Antibody changes against a RelE/ParE family toxin

The target is a type II toxin-antitoxin system RelE/ParE family toxin from Carbonactinospora thermoautotrophica: MAYRIIFDPYADAVRKTLPLAAKVALRALLAALARDPTVVGRSVGGNPFHRSASFGKHGLVFYFDDMRQTITIKEIIWAK

The starting antibody Fv, numbered sequentially along each chain, is: VH: QVQLVQSGAEVKKPGASVKVSCKASGYTFTKHYIHWVRQAPGQRPEWMGWIDPGLGISKYSQKFQDRVNLTRDTSASTVFMELINLRFEDTAIYYCIRMDDEWPWGQGTLVTVSS VL: EIVLTQSPLSLPVTLGQPASISCRSSQDLRYSNGETFLNWFQQRPGQSPRRLIYKVSERDSGVPDRFSGSGSGTDFTLRISRVEAEDIGVYYCMQTLQIPLTFGQGTRLEIK

All structures and binding effects here are computed rather than measured, and may be mistaken.

What do light Y31H and L97Q do to the starting baseline? Light Y31 rests against target F49 and H50 and hydrogen-bonds to the D65 backbone, while light L97 grazes N47 and H50. Predicted affinity falls. The histidine touches F49 and F64 without the D65 bond, and the glutamine's backbone bonds to H50. Neither change can be blamed separately.

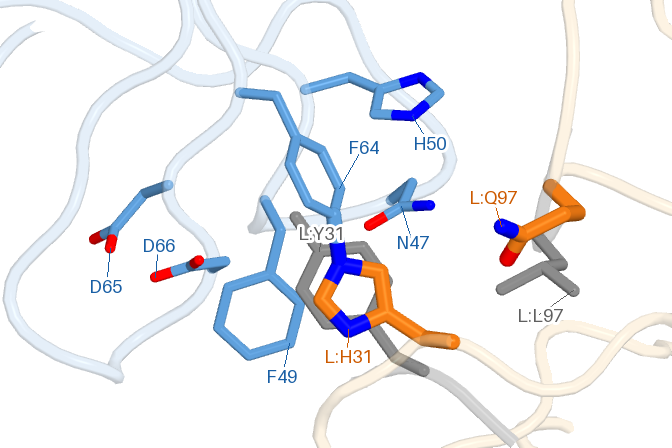
Light Y31H and L97Q near target F49, H50, F64 and D65, with old side chains gray, new ones orange and target residues blue. Throughout, dashed lines are the polar contacts of just the one model drawn; the discussion ignores those that don't recur across predictions.

What if light L97Q comes with heavy D52E, whose aspartate forms a salt bridge with target R42 and touches L60? The pair is predicted to bind more tightly and enters the baseline. Glutamate keeps both interactions, and light Q97 remains peripheral. The longer acid may fit more comfortably, but the contacts show no clear cause.

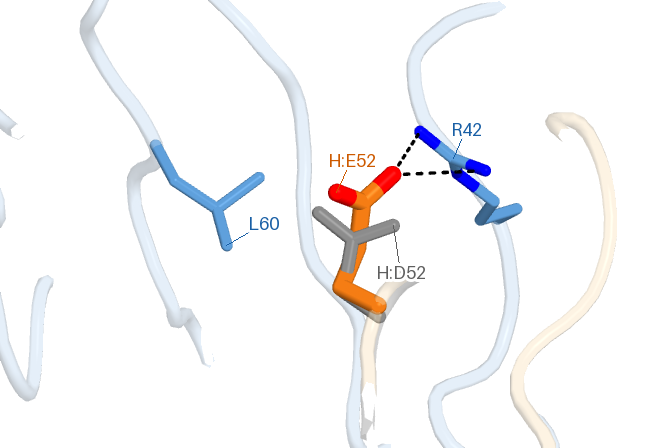
Heavy D52E with target R42 and L60.

Heavy K31 only brushes target R42, and light P100 has no lasting target contact. How do heavy K31G and light P100H fare? The modelled interface improves, and both are carried forward. Neither gains a contact, and heavy K59 leaves target F62. Removing a positive charge beside R42 might help, though the histidine could also matter.

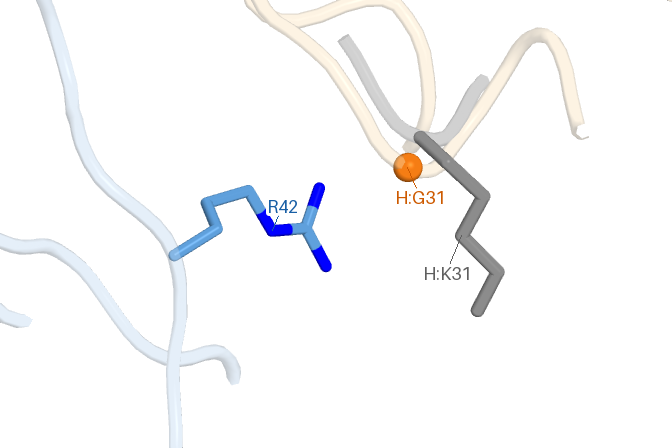
Heavy K31G with target R42.

What follows from heavy I57E and W103F, where the isoleucine nestles against target L60, I77 and A79 and the tryptophan meets G46? The design is predicted to bind much more weakly. The antibody adopts a different pose, with neither new residue holding a contact. A charge probably suits that hydrophobic patch poorly, although the smaller ring may contribute.

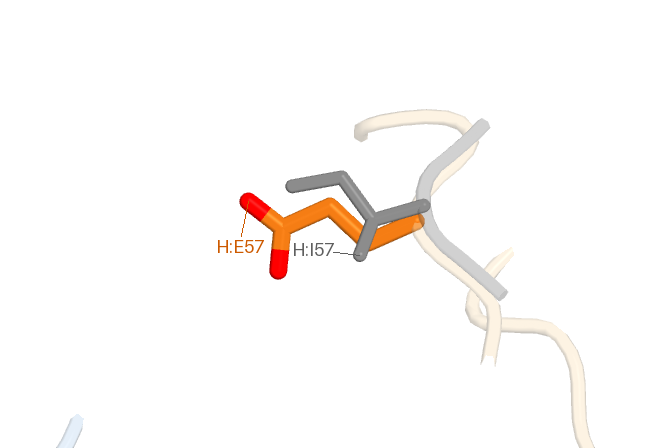
Heavy I57E, with the old binder laid onto the new pose and no target residue close enough to draw.

The next trial combines light Y31M, beside target F49, H50 and D65, with light S32G, whose serine bonds through its backbone to target R68. Does the prediction move? The pair is predicted to be neutral, so the baseline stays. Methionine lies against F49 and F64, and glycine just skims R68. Both hydrogen bonds vanish, suggesting neither is indispensable.

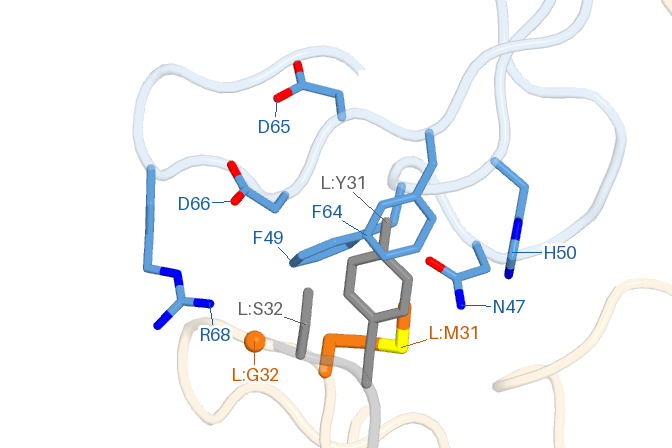
Light Y31M and S32G near target F49, F64, D65 and R68.

Light F37 lies against target N47, P48 and F49. What does light F37W do alongside S32K, at the position bonded to target R68? Predicted affinity holds about level. Tryptophan covers G46, N47 and P48, while lysine leans on R68. The contacts appear to be exchanged with little net benefit.

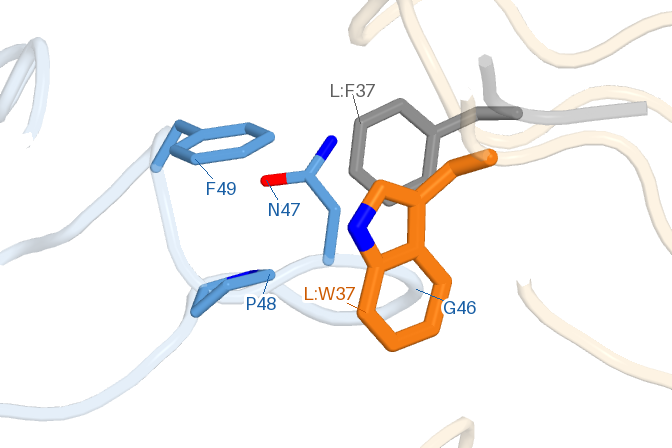
Light F37W with target G46, N47, P48 and F49.

How do light Y31H and F37Y perform, altering two rings that touch target F49? They underperform in silico. The new tyrosine keeps phenylalanine's partners, but histidine retains only a contact with F64, and light E35 also leaves F49. Thinner coverage of that exposed aromatic ring may explain the decline.

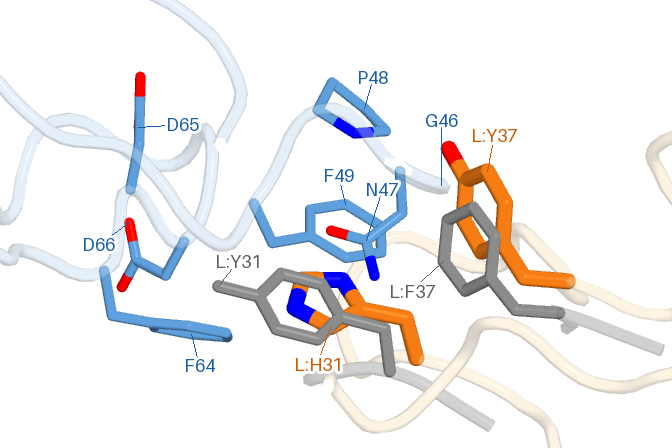
Light F37Y and Y31H near target N47, P48, F49 and F64.

Heavy Y33 touches target R42, V44, S52 and F62, hydrogen-bonding to S52. What happens with heavy Y33L plus light S32F, at the R68 backbone bond? The modelled interface deteriorates. Leucine reaches only R42 and V44, heavy W50 loses F62, and the phenylalanine settles against D66. Other trials tolerate light S32 changes, so the lost tyrosine ring and hydroxyl are the likelier cause.

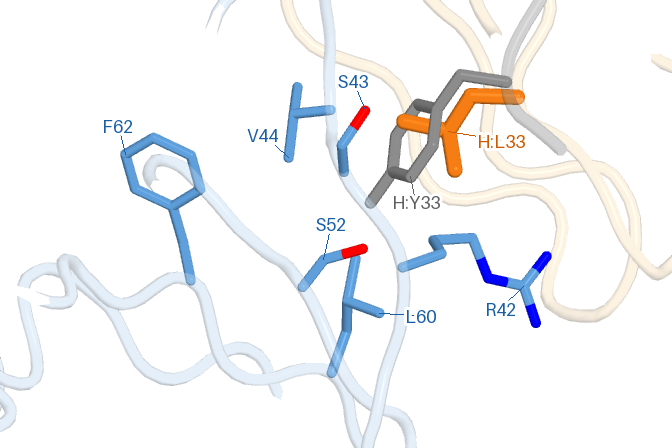
Heavy Y33L near target R42, V44, S52 and F62.

What about heavy K59R and M99Q, where lysine forms a salt bridge with target E75 and methionine lies over G45? Predicted affinity falls sharply. Yet arginine keeps the bridge, and glutamine touches S43, V44 and G45, bonding to the G45 backbone. These contacts do not explain the loss, though burying a polar amide could be costly.

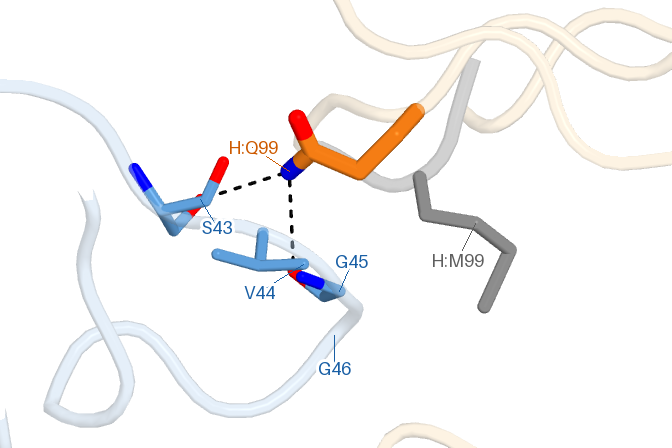
Heavy M99Q with target S43, V44, G45 and G46.

Heavy T30 bonds through its backbone to target R42, and heavy K59 pairs with target E75. How do T30Y and K59Y compare? They are predicted to be deleterious. The backbone bond survives, but heavy Y59 scarcely reaches E75, so losing the charge pair is a plausible cause. Heavy Y33 and L55 also lose packing against target S52 and H58, respectively.

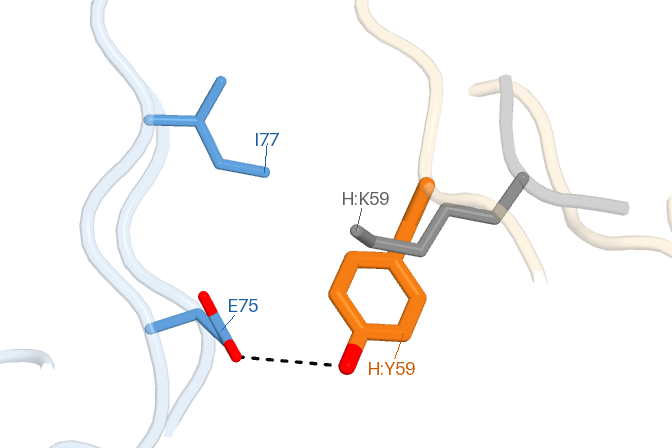
Heavy K59Y with target E75 and I77.

What comes of heavy Y33R, replacing the ring amid target R42, V44, S52 and F62, with heavy D100G, whose aspartate grazes target S43? The variant underperforms badly in silico, and no reliable binding arrangement emerges. Arginine near R42 could be repelled and glycine could loosen its loop, but both explanations are conjecture.

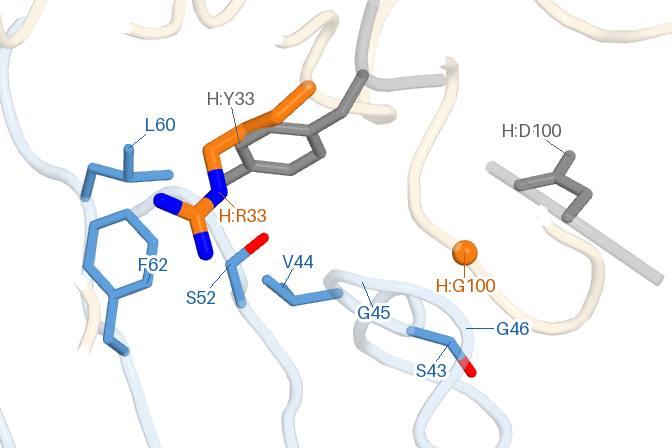
Heavy Y33R and D100G near target S43, V44, S52 and F62.

Suppose light F37W, at target N47 to F49, accompanies light S32Y, at the bond to target R68. What results? The pair is predicted to bind about as tightly as the baseline. Tryptophan spans G46 through F49, while tyrosine makes no persistent contact. Extra bulk seems to be accommodated without reward.

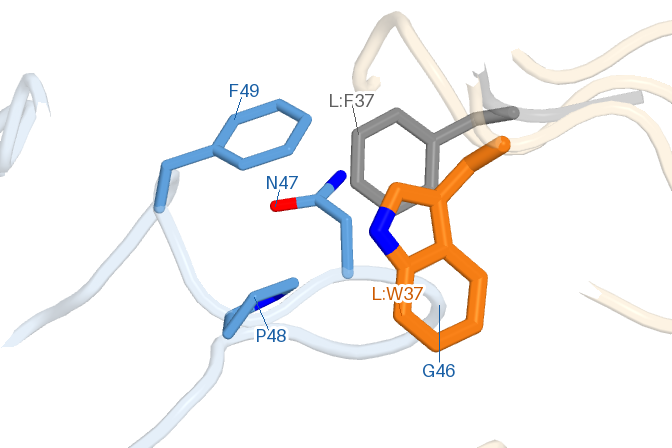
Light F37W with target G46, N47, P48 and F49.

Heavy G31 brushes target R42, and light N33 touches target F49. What is the effect of heavy G31V and light N33Q? It is predicted to be neutral. Valine's backbone bonds to R42, while glutamine leaves F49 and skims D66 and R68. Gain and loss may cancel, or both may be minor.

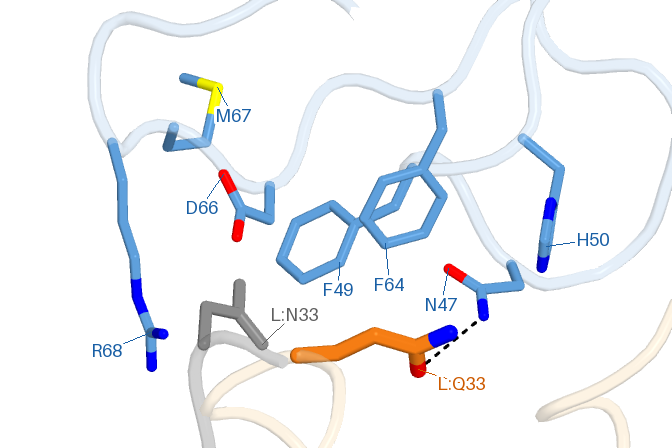
Light N33Q near target F49, D66 and R68.

Light T96 touches target G46 and hydrogen-bonds to its backbone. How does light T96I fare with F37R, replacing the ring against target N47 to F49? The changes are predicted to be strongly deleterious, leaving the complex without a dependable placement. Isoleucine lacks the bonding hydroxyl, and arginine brings charge to a largely nonpolar contact. Either could disrupt the hold on this loop.

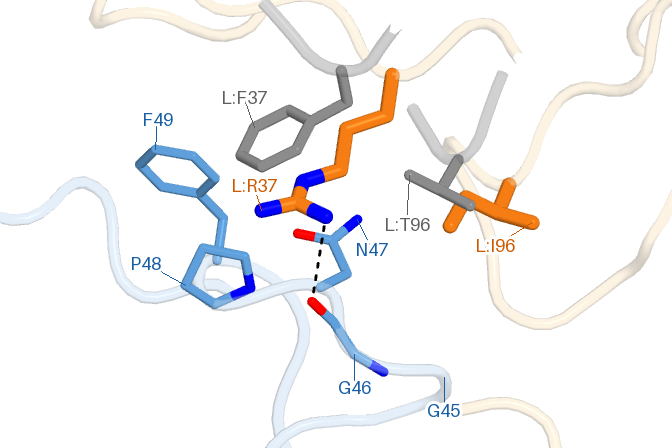
Light F37R and T96I near target G46, N47, P48 and F49.

What if light T96S, at that G46 bond, joins light Y31H, beside target F49, H50 and D65? Predicted affinity is essentially unchanged. Serine keeps G46 contact and gains a backbone bond with N47, to which light Q97 also bonds. Histidine touches F49 and F64 and this time bonds to D65, suggesting that its fit depends on its neighbors.

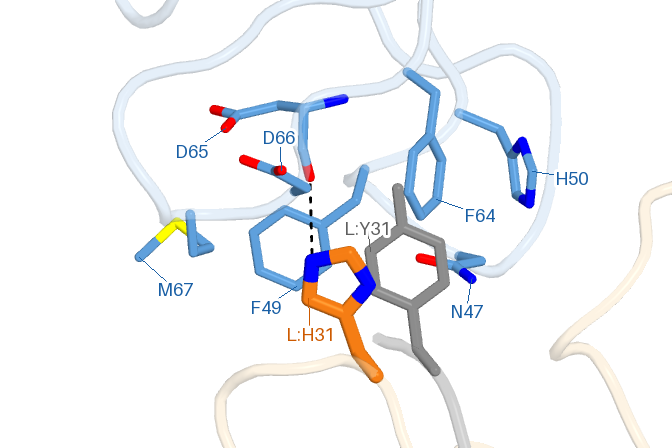
Light Y31H near target F49, F64 and D65.

Light L101 has no sustained target contact, while light F37 meets target N47, P48 and F49. What do light L101Y and F37M do? They outperform the baseline in silico and are kept. Methionine preserves the ring's contacts, tyrosine hydrogen-bonds to the G45 backbone, and heavy H35 now touches G45 too. A firmer grip on this loop is the likely reason, though the credit cannot be divided.

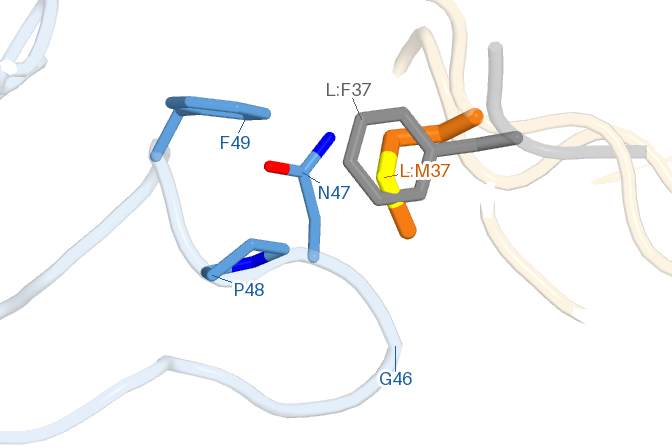
Light F37M with target G46, N47, P48 and F49.

The best design carries heavy K31G and D52E with light F37M, L97Q, P100H and L101Y, and is predicted to bind much more tightly than the start: VH: QVQLVQSGAEVKKPGASVKVSCKASGYTFTGHYIHWVRQAPGQRPEWMGWIEPGLGISKYSQKFQDRVNLTRDTSASTVFMELINLRFEDTAIYYCIRMDDEWPWGQGTLVTVSS VL: EIVLTQSPLSLPVTLGQPASISCRSSQDLRYSNGETMLNWFQQRPGQSPRRLIYKVSERDSGVPDRFSGSGSGTDFTLRISRVEAEDIGVYYCMQTQQIHYTFGQGTRLEIK

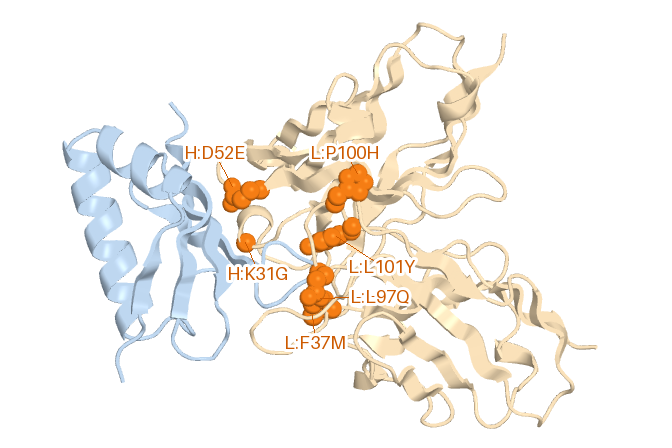
The final complex, target pale blue and binder pale orange, with side chains that differ from the start as orange spheres.

What does this target want? Because changes came in pairs, the preferences are inferences. The predictions favor hydrogen bonds to the backbone of its V44 to N47 loop, supplied by heavy H35 and M99 and light T96 and Y101. They favor nonpolar cover for target P48 and F49, from methionine, phenylalanine or tryptophan at light 37, with tyrosine or methionine at light 31 beside F49.

Elsewhere, they favor tyrosine at heavy 33 against target V44, S52 and F62, a hydrophobic heavy 57 against L60, I77 and A79, and lysine at heavy 59 opposite E75. Near target R42, the favored design has an uncharged heavy 31 and glutamate at heavy 52, although its salt bridge is absent from the final model. Light 32 appears permissive. The predictions argue against charge at heavy 33, heavy 57 or light 37, against isoleucine at light 96, and against pairing heavy K59R with M99Q, despite the added contacts.